Student: What is the target, and where does the binder sit on it?

Tutor: It is a DNA primase/nucleoside triphosphatase C-terminal domain-containing protein, or possibly one domain of it. The site takes in a short strand, the loop and helix that follow it, and some neighboring residues. A 94-residue minibinder lies against it, mainly using its first two helices.

Student: Here is the target sequence: MSASHFQQFLTEATASDPSGDSPLGPDCLYGLYVSWAELHGLTPKPDQAFRAGMLRCGVDIRNSRLRMKGPAAADYILSSYPAVA

And this is the starting binder: SRTKKQRQDIKEIIALLEVFKTLTDEAGKSDEGFEAFFKENGEKLSDVISIFMLAIAKKATDKDIARVREPRKELEKSHPAAKALYEKYLKELQ

Predicted starting complex, target first:
């Protein structure tokens, strides 16, 4: 098995957004990761380890060109509703 | 800065996302249930999330908003509890 913890997160919770019309900023991306980890019964890694993991996966967290998807995105949106609306 | 209609549209989408979460939690009591639910409904959920992001950014057209109804109706057909859950969650948001 060569898939990493962070690669699995990216595959399940994100999709490409090349237009960048709805950019997923670094804090939102980490929040999405926390939701994904918790849905899988995992302890999320700290922000610094997450940022290093994103770099290793080739993701520029300041300009990711990603949008969120899947049950982790739903959980993140619902936990963030007052802040987003 | 949001209109009354825009706020209502967002509430309707949030209520539908709550239904998806409830049904995902119920399916996720087993690995087989979670996998089957996501395989059947993952694309619908992704569509709803995409429309929500457009609505939050004030970029959703009326046509975009109307597209939320298809995943909702399909979910109500496959999961009888979904209609009552949607109505409950939407009422709680009013």
């Amino acid at each position: 098995m060569s898939a990493s913890h962070f690669q699995q997160f990216l595959t399940e919770a994100t999709a490409s957004d090349p237009s960048g019309d709805s950019p997923l900023g670094p804090d939102c991306l980490y929040g999405l990761y926390v939701s994904w980890a918790e849905l899988h019964g995992l302890t999320p890694k700290p922000d610094q380890a997450f940022r290093a993991g994103m770099l290793r996966c080739g993701v520029d967290i300041r300009n990711s060109r990603l949008r969120m998807k899947g049950p982790a995105a739903a959980d993140y949106i619902l936990s963030s509703y007052p802040a987003v609306a | 800065s949001r209109t009354k209609k825009q706020r209502q549209d967002i509430k309707e989408i949030i209520a539908l996302l709550e239904v998806f979460k409830t049904l995902t939690d119920e399916a996720g009591k087993s690995d087989e249930g979670f996998e089957a639910f996501f395989k059947e409904n993952g694309e619908k959920l992704s569509d709803v999330i995409s429309i929500f992001m457009l609505a939050i950014a004030k970029k959703a057209t009326d046509k975009d908003i109307a597209r939320v109804r298809e995943p909702r109706k399909e979910l109500e057909k496959s999961h009888p509890a979904a209609k009552a859950l949607y109505e409950k969650y939407l009422k709680e948001l009013q």

How are the variants judged?

Tutor: Each step makes one replacement in the incumbent, the best binder so far, and is compared with it. All structures and effects on binding are computed predictions, not measurements.

Student: What does I49L, in the binder's second helix, do?

Tutor: Computed binding goes down. I49 rests against the target's M68, K69, A73 and I77, whereas the leucine variant cannot be placed with confidence. The two side chains are alike in size and greasiness, so the position of the branch probably matters. I49 stays.

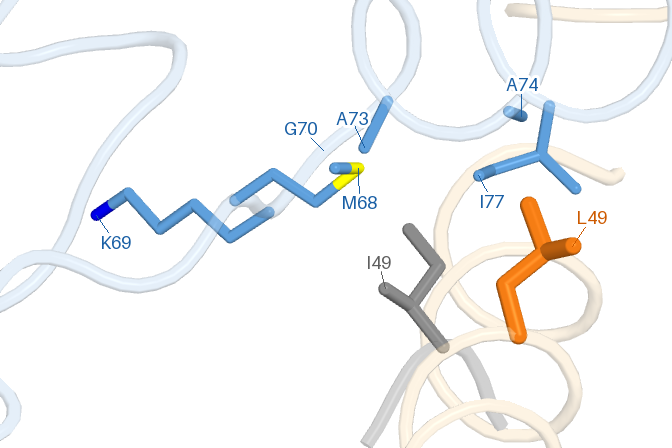
Binder replacement I49L, with the old side chain gray, the new one orange, and target residues including M68, A73 and I77 blue. In every panel, a dashed line is a polar contact in that particular model; only those that persist from model to model count as bonds in the text.

Student: What about S46L, a turn earlier on that helix?

Tutor: It is predicted to diminish binding. The serine only grazes the target's loop residues K69 and G70, and with leucine no reliable binding mode emerges. A larger, nonpolar group may be a poor neighbor for the polar backbone of that loop.

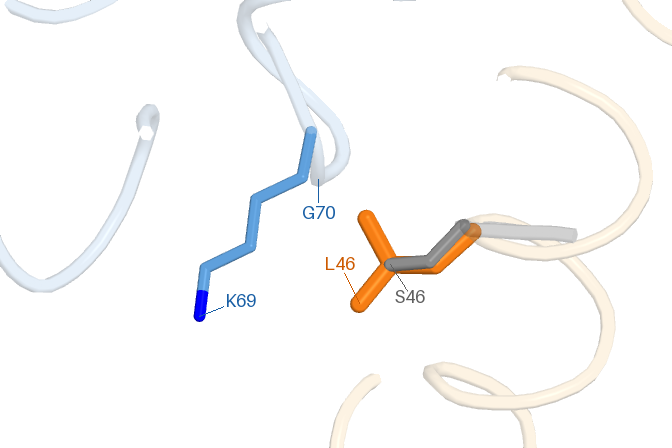
Binder S46L, laid onto the earlier design's pose, beside target K69 and G70.

Student: How does G28R fare, in the first helix?

Tutor: Computed binding goes up, and this variant becomes the incumbent. Glycine has no lasting contact with the target, while arginine hydrogen-bonds to the backbone of the target's L39. Its reach plausibly helps, and replacing glycine may also steady the helix.

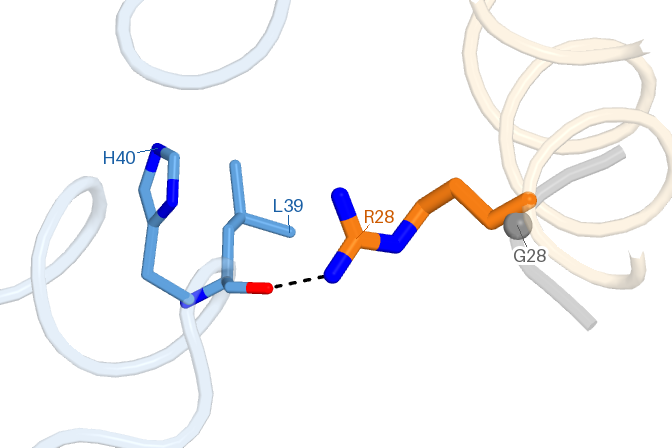
Binder G28R with target L39 and H40.

Student: And F52V, in the second helix?

Tutor: Computed binding goes down sharply. The binder's F52 lies against the target's I77 and Y81, and the valine variant has no dependable placement. Valine is still hydrophobic, but likely too short to cover the surface that the ring spans. F52 is kept.

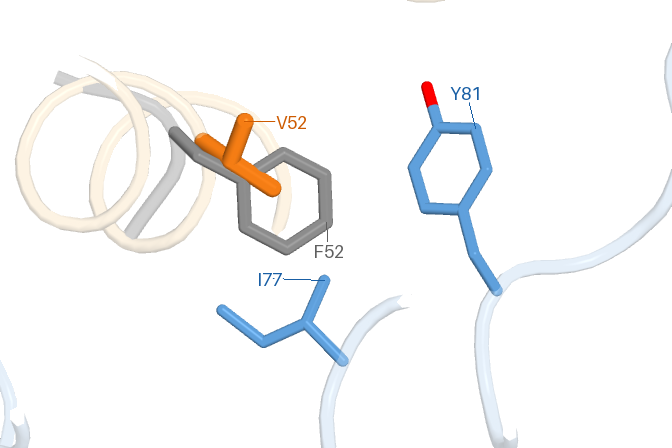
Binder F52V with target I77 and Y81.

Student: What happens with I49K?

Tutor: That is predicted to diminish binding greatly. In the incumbent, I49 nestles among the target's M68, K69, G70, A73 and I77; with lysine, the arrangement of the complex is uncertain. Burying a charge in this mostly nonpolar spot, with no acidic partner, would presumably be costly.

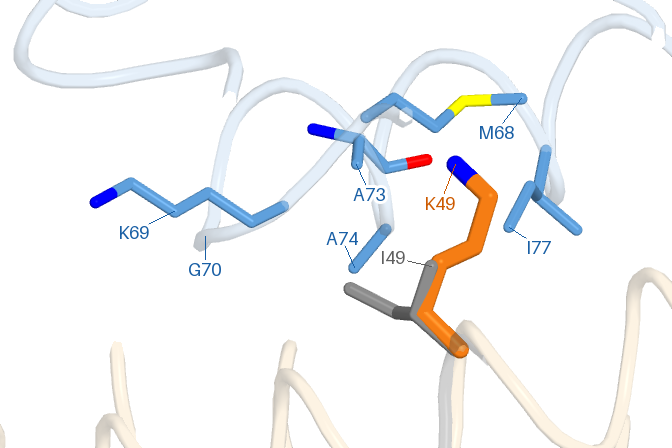
Binder I49K, overlaid on the earlier pose, among target M68, K69, G70, A73, A74 and I77.

Student: What does S46D give?

Tutor: A large boost in predicted binding. Where serine merely brushes the target's R67, K69 and G70, aspartate hydrogen-bonds to the backbone of G70. A short carboxylate is well suited to accepting a bond from a backbone NH, and the target's positive R67 and K69 may favor its charge. The binder's R28 loses its bond to target L39, so the gain comes despite a lost contact. The incumbent is now G28R/S46D.

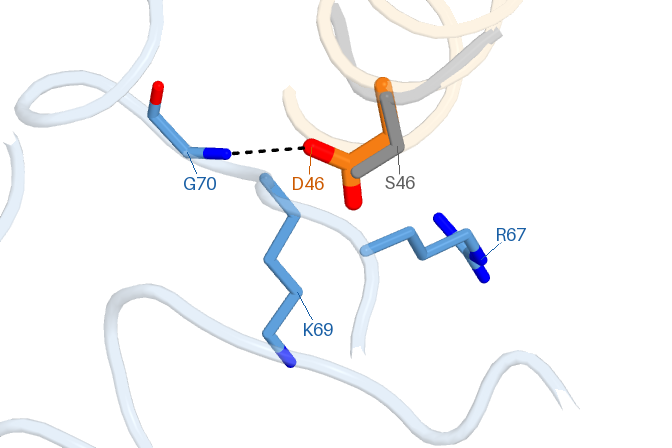
Binder S46D with target R67, K69 and G70.

Student: And L45R, right next door?

Tutor: Computed binding goes down steeply, so L45 remains. Leucine and arginine both lie against the target's G70 and P71. The variant even adds packing of binder D46 against target K69, and of binder I49 against target A74. The contacts do not explain the loss, though a charge may be poorly accommodated where leucine sits.

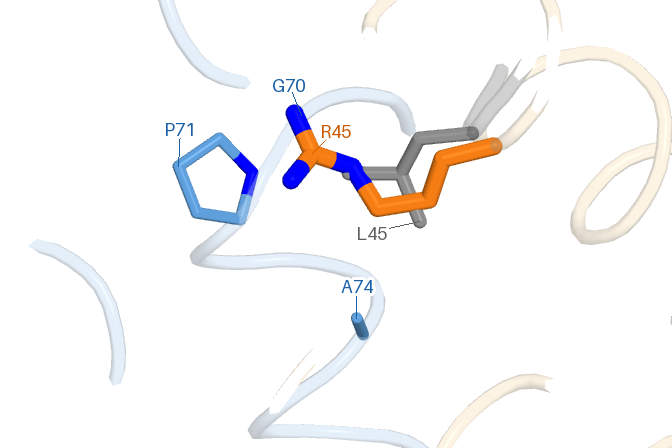
Binder L45R with target G70, P71 and A74.

Student: How about F38M, earlier in the second helix?

Tutor: It is predicted to boost binding. In the incumbent, F38 only skims the target's P71, while methionine settles against it. A flexible nonpolar chain may follow the proline ring more closely than a rigid aromatic can. The replacement is carried forward, giving G28R/F38M/S46D.

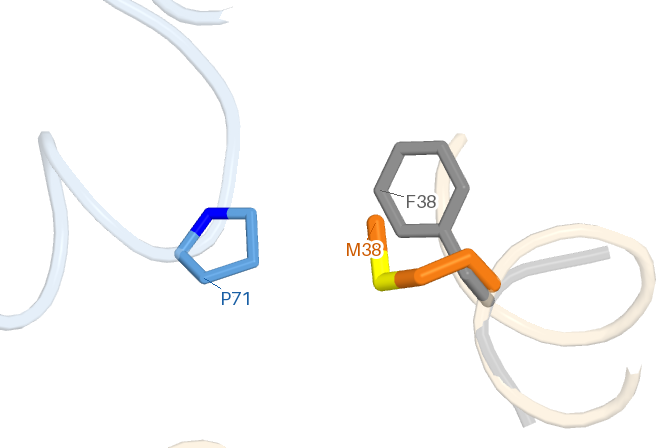
Binder F38M with target P71.

Student: What comes of L17Y, in the first helix?

Tutor: Computed binding goes down. L17 leans on the target's I77 and L78. With tyrosine the binder adopts a different pose, in which Y17 hydrogen-bonds to the target's S22 and lies against S22 and R67. The larger, more polar ring probably fits the original patch poorly, and the new contacts do not appear to compensate. Leucine stays.

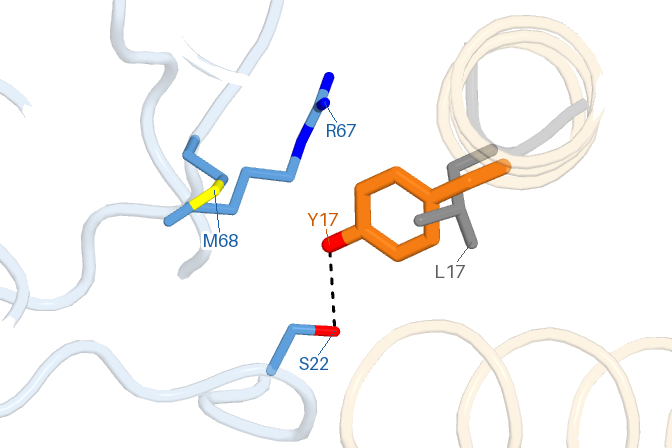
Binder L17Y, with the old binder laid onto the new pose, near target S22, R67 and M68.

Student: And S50N, in the second helix?

Tutor: Predicted binding is about the same. The incumbent's serine has just a glancing contact with the target's R67, and asparagine makes a hydrogen bond to it. Such a bond may do little more than replace one with water. The incumbent keeps S50.

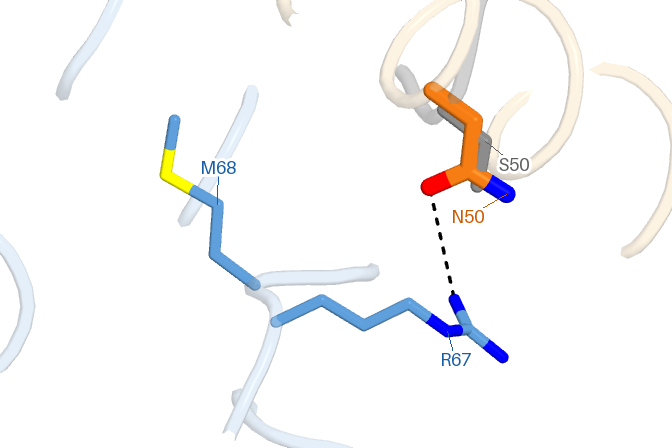
Binder S50N with target R67 and M68.

Student: What is the effect of R28F?

Tutor: It is predicted to diminish binding. By now the binder's R28 is only faintly in touch with the target's L39 and P71, whereas phenylalanine sits against L39, so the contacts alone do not account for the result. Perhaps this peripheral position prefers a side chain that is comfortable in water. R28 is retained.

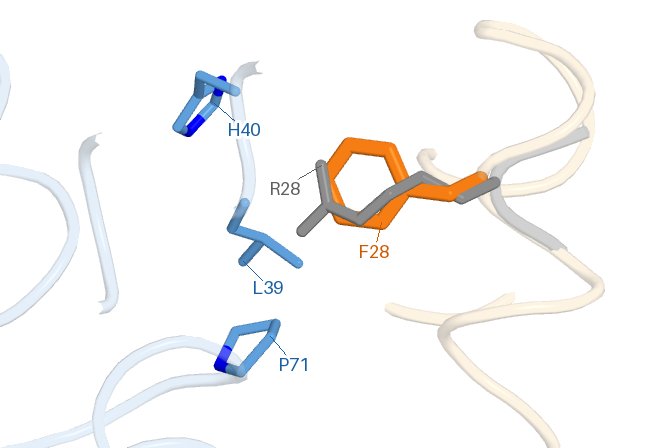
Binder R28F with target L39, H40 and P71.

Student: How does I49F compare with the incumbent?

Tutor: Computed binding goes down by a wide margin. Isoleucine fits between the target's M68 to G70 stretch and its helical A73 and I77, while phenylalanine leaves no trustworthy pose. The ring is likely too bulky for that space, however well its nonpolar character matches.

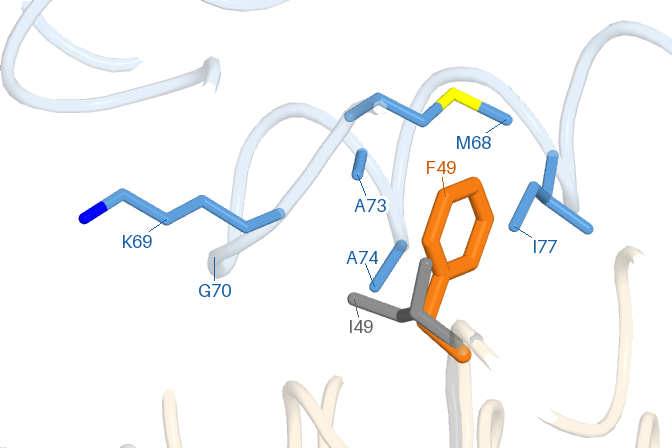
Binder I49F, overlaid on the earlier pose, with target residues including M68, G70, A73 and I77.

Student: What about I56Q, late in the second helix?

Tutor: Computed binding holds roughly level. I56 contacts the target's Y81, and glutamine finds no consistent partner. The binder's F52 also loses its packing against Y81, while its I14 picks that residue up. This exchange may cushion the change, suggesting an adaptable edge of the interface. I56 stays.

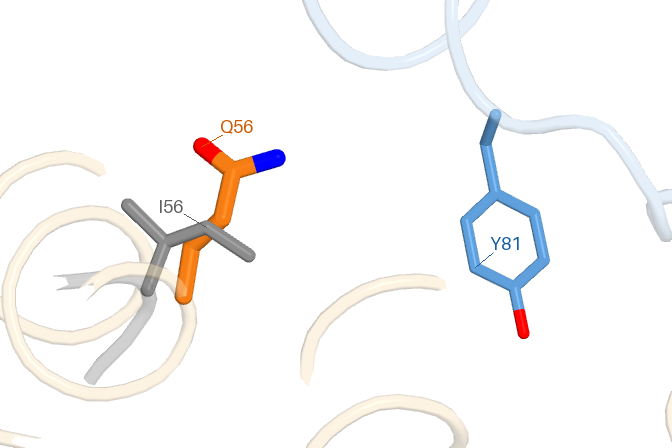
Binder I56Q with target Y81.

Student: And I49M?

Tutor: This replacement is predicted to diminish binding. Methionine keeps isoleucine's contacts with the target's K69, G70, A73 and I77, but trades M68 for A74. Elsewhere, binder I14 gains target Y81, and binder L45 loses target P71. Taken with leucine, lysine and phenylalanine, this suggests that the spot suits isoleucine's compact, branched, nonpolar shape.

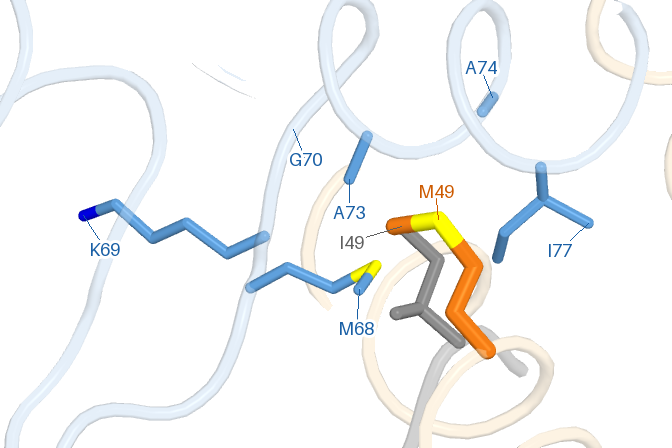
Binder I49M among target M68, K69, G70, A73, A74 and I77.

Student: What does S50Q do?

Tutor: It leaves predicted binding essentially unchanged. Glutamine lies along the target's R67, which serine scarcely reaches. As with asparagine, closer contact with that arginine seems to be worth little, and the incumbent stands.

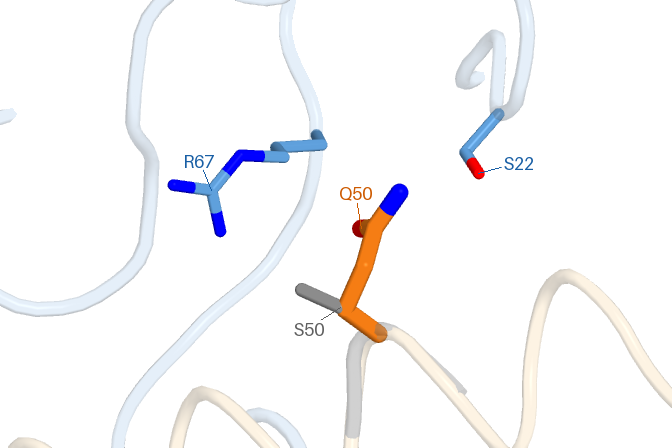
Binder S50Q with target S22 and R67.

Student: How does D46Y turn out?

Tutor: Computed binding goes down heavily. D46 rests against the target's K69 and hydrogen-bonds to the G70 backbone; the tyrosine variant has no convincing placement. Tyrosine removes the carboxylate and adds much bulk. Since leucine also fares poorly here, the target's loop appears to favor a small polar partner.

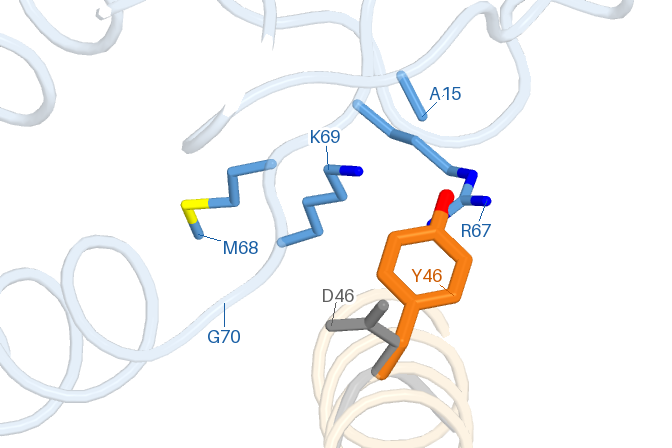
Binder D46Y, laid onto the earlier pose, with target residues including R67, K69 and G70.

Student: What happens with M53Y, in the second helix?

Tutor: Binding is predicted to diminish. Methionine meets the target's M68, and tyrosine extends that contact to the target's P23 and I77. However, K59, in a binder loop, loses its hydrogen bond to the backbone of target D21. The ring may nudge the neighboring loops apart, costing more than the added packing returns. M53 is kept.

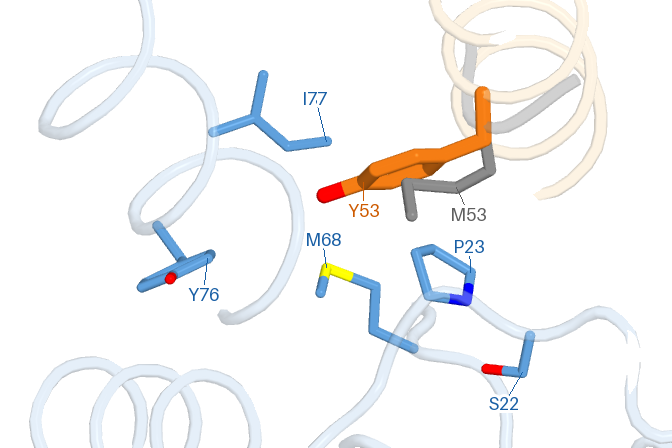
Binder M53Y with target S22, P23, M68, Y76 and I77.

Student: And R2F, in the loop at the binder's N-terminus?

Tutor: There is no appreciable change in computed binding. Neither arginine nor phenylalanine keeps up a contact with the target, which is probably why so different a side chain matters so little. The replacement is not carried forward.

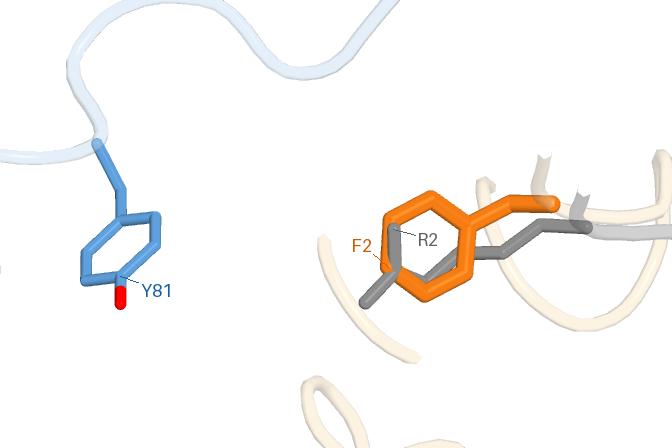
Binder R2F with target Y81.

Student: What about M38Y?

Tutor: It is predicted to diminish binding severely. M38 sits against the target's P71, and with tyrosine the binder's position becomes uncertain. Both aromatics rank below methionine here, so a rigid ring may fit less well, and tyrosine's hydroxyl could add crowding or an unsatisfied polar group.

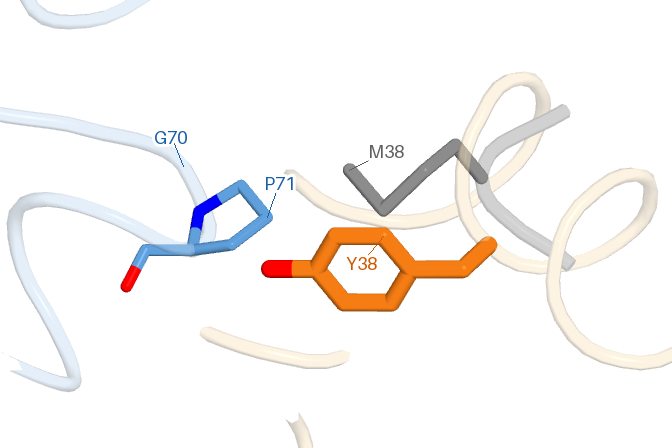
Binder M38Y, overlaid on the earlier pose, beside target G70 and P71.

Student: Which design is best overall?

Tutor: G28R/F38M/S46D, whose computed binding is far above that of the start and whose interface is confidently predicted. Its sequence is: SRTKKQRQDIKEIIALLEVFKTLTDEARKSDEGFEAFMKENGEKLDDVISIFMLAIAKKATDKDIARVREPRKELEKSHPAAKALYEKYLKELQ

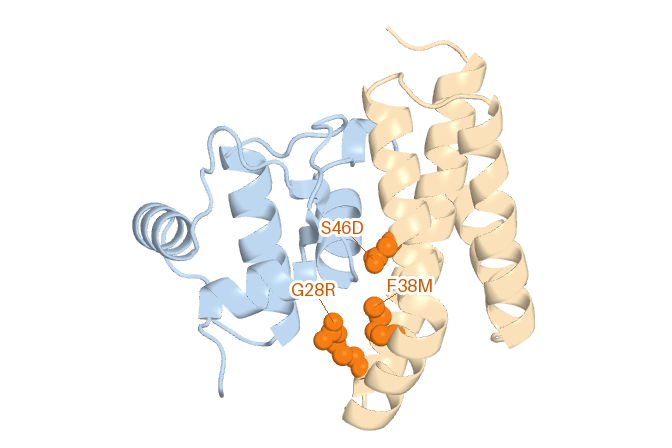
The whole final complex, with the target pale blue, the binder pale orange, and side chains that differ from the start as orange spheres.

Student: So what does this target want from a binder?

Tutor: The predictions favor a closely fitted nonpolar core with a polar anchor beside it. On the binder's second helix, that means isoleucine at 49 between the target's strand and helix, phenylalanine at 52 over target I77 and Y81, and aspartate at 46 bonding to the backbone of target G70. Around these, they favor leucine at 45 and methionine at 38 against target P71, methionine at 53 against target M68, and leucine at 17 against target I77 and L78.

At the edge, arginine is the preferred residue of those tried at binder position 28. The modelled interface also has a salt bridge from binder K21 to target D75 and a hydrogen bond from binder K59 to the backbone of target D21, though no step replaces either residue. Binder positions 2, 50 and 56 tolerate the replacements tried.

The predictions argue against a positive charge at binder positions 45 or 49, reshaping 49 even conservatively, shrinking 52 to valine, a bulky residue at 46, and aromatic rings at 17, 28, 38 or 53. At this site, the fit of a side chain appears to matter more than how much of the target it touches.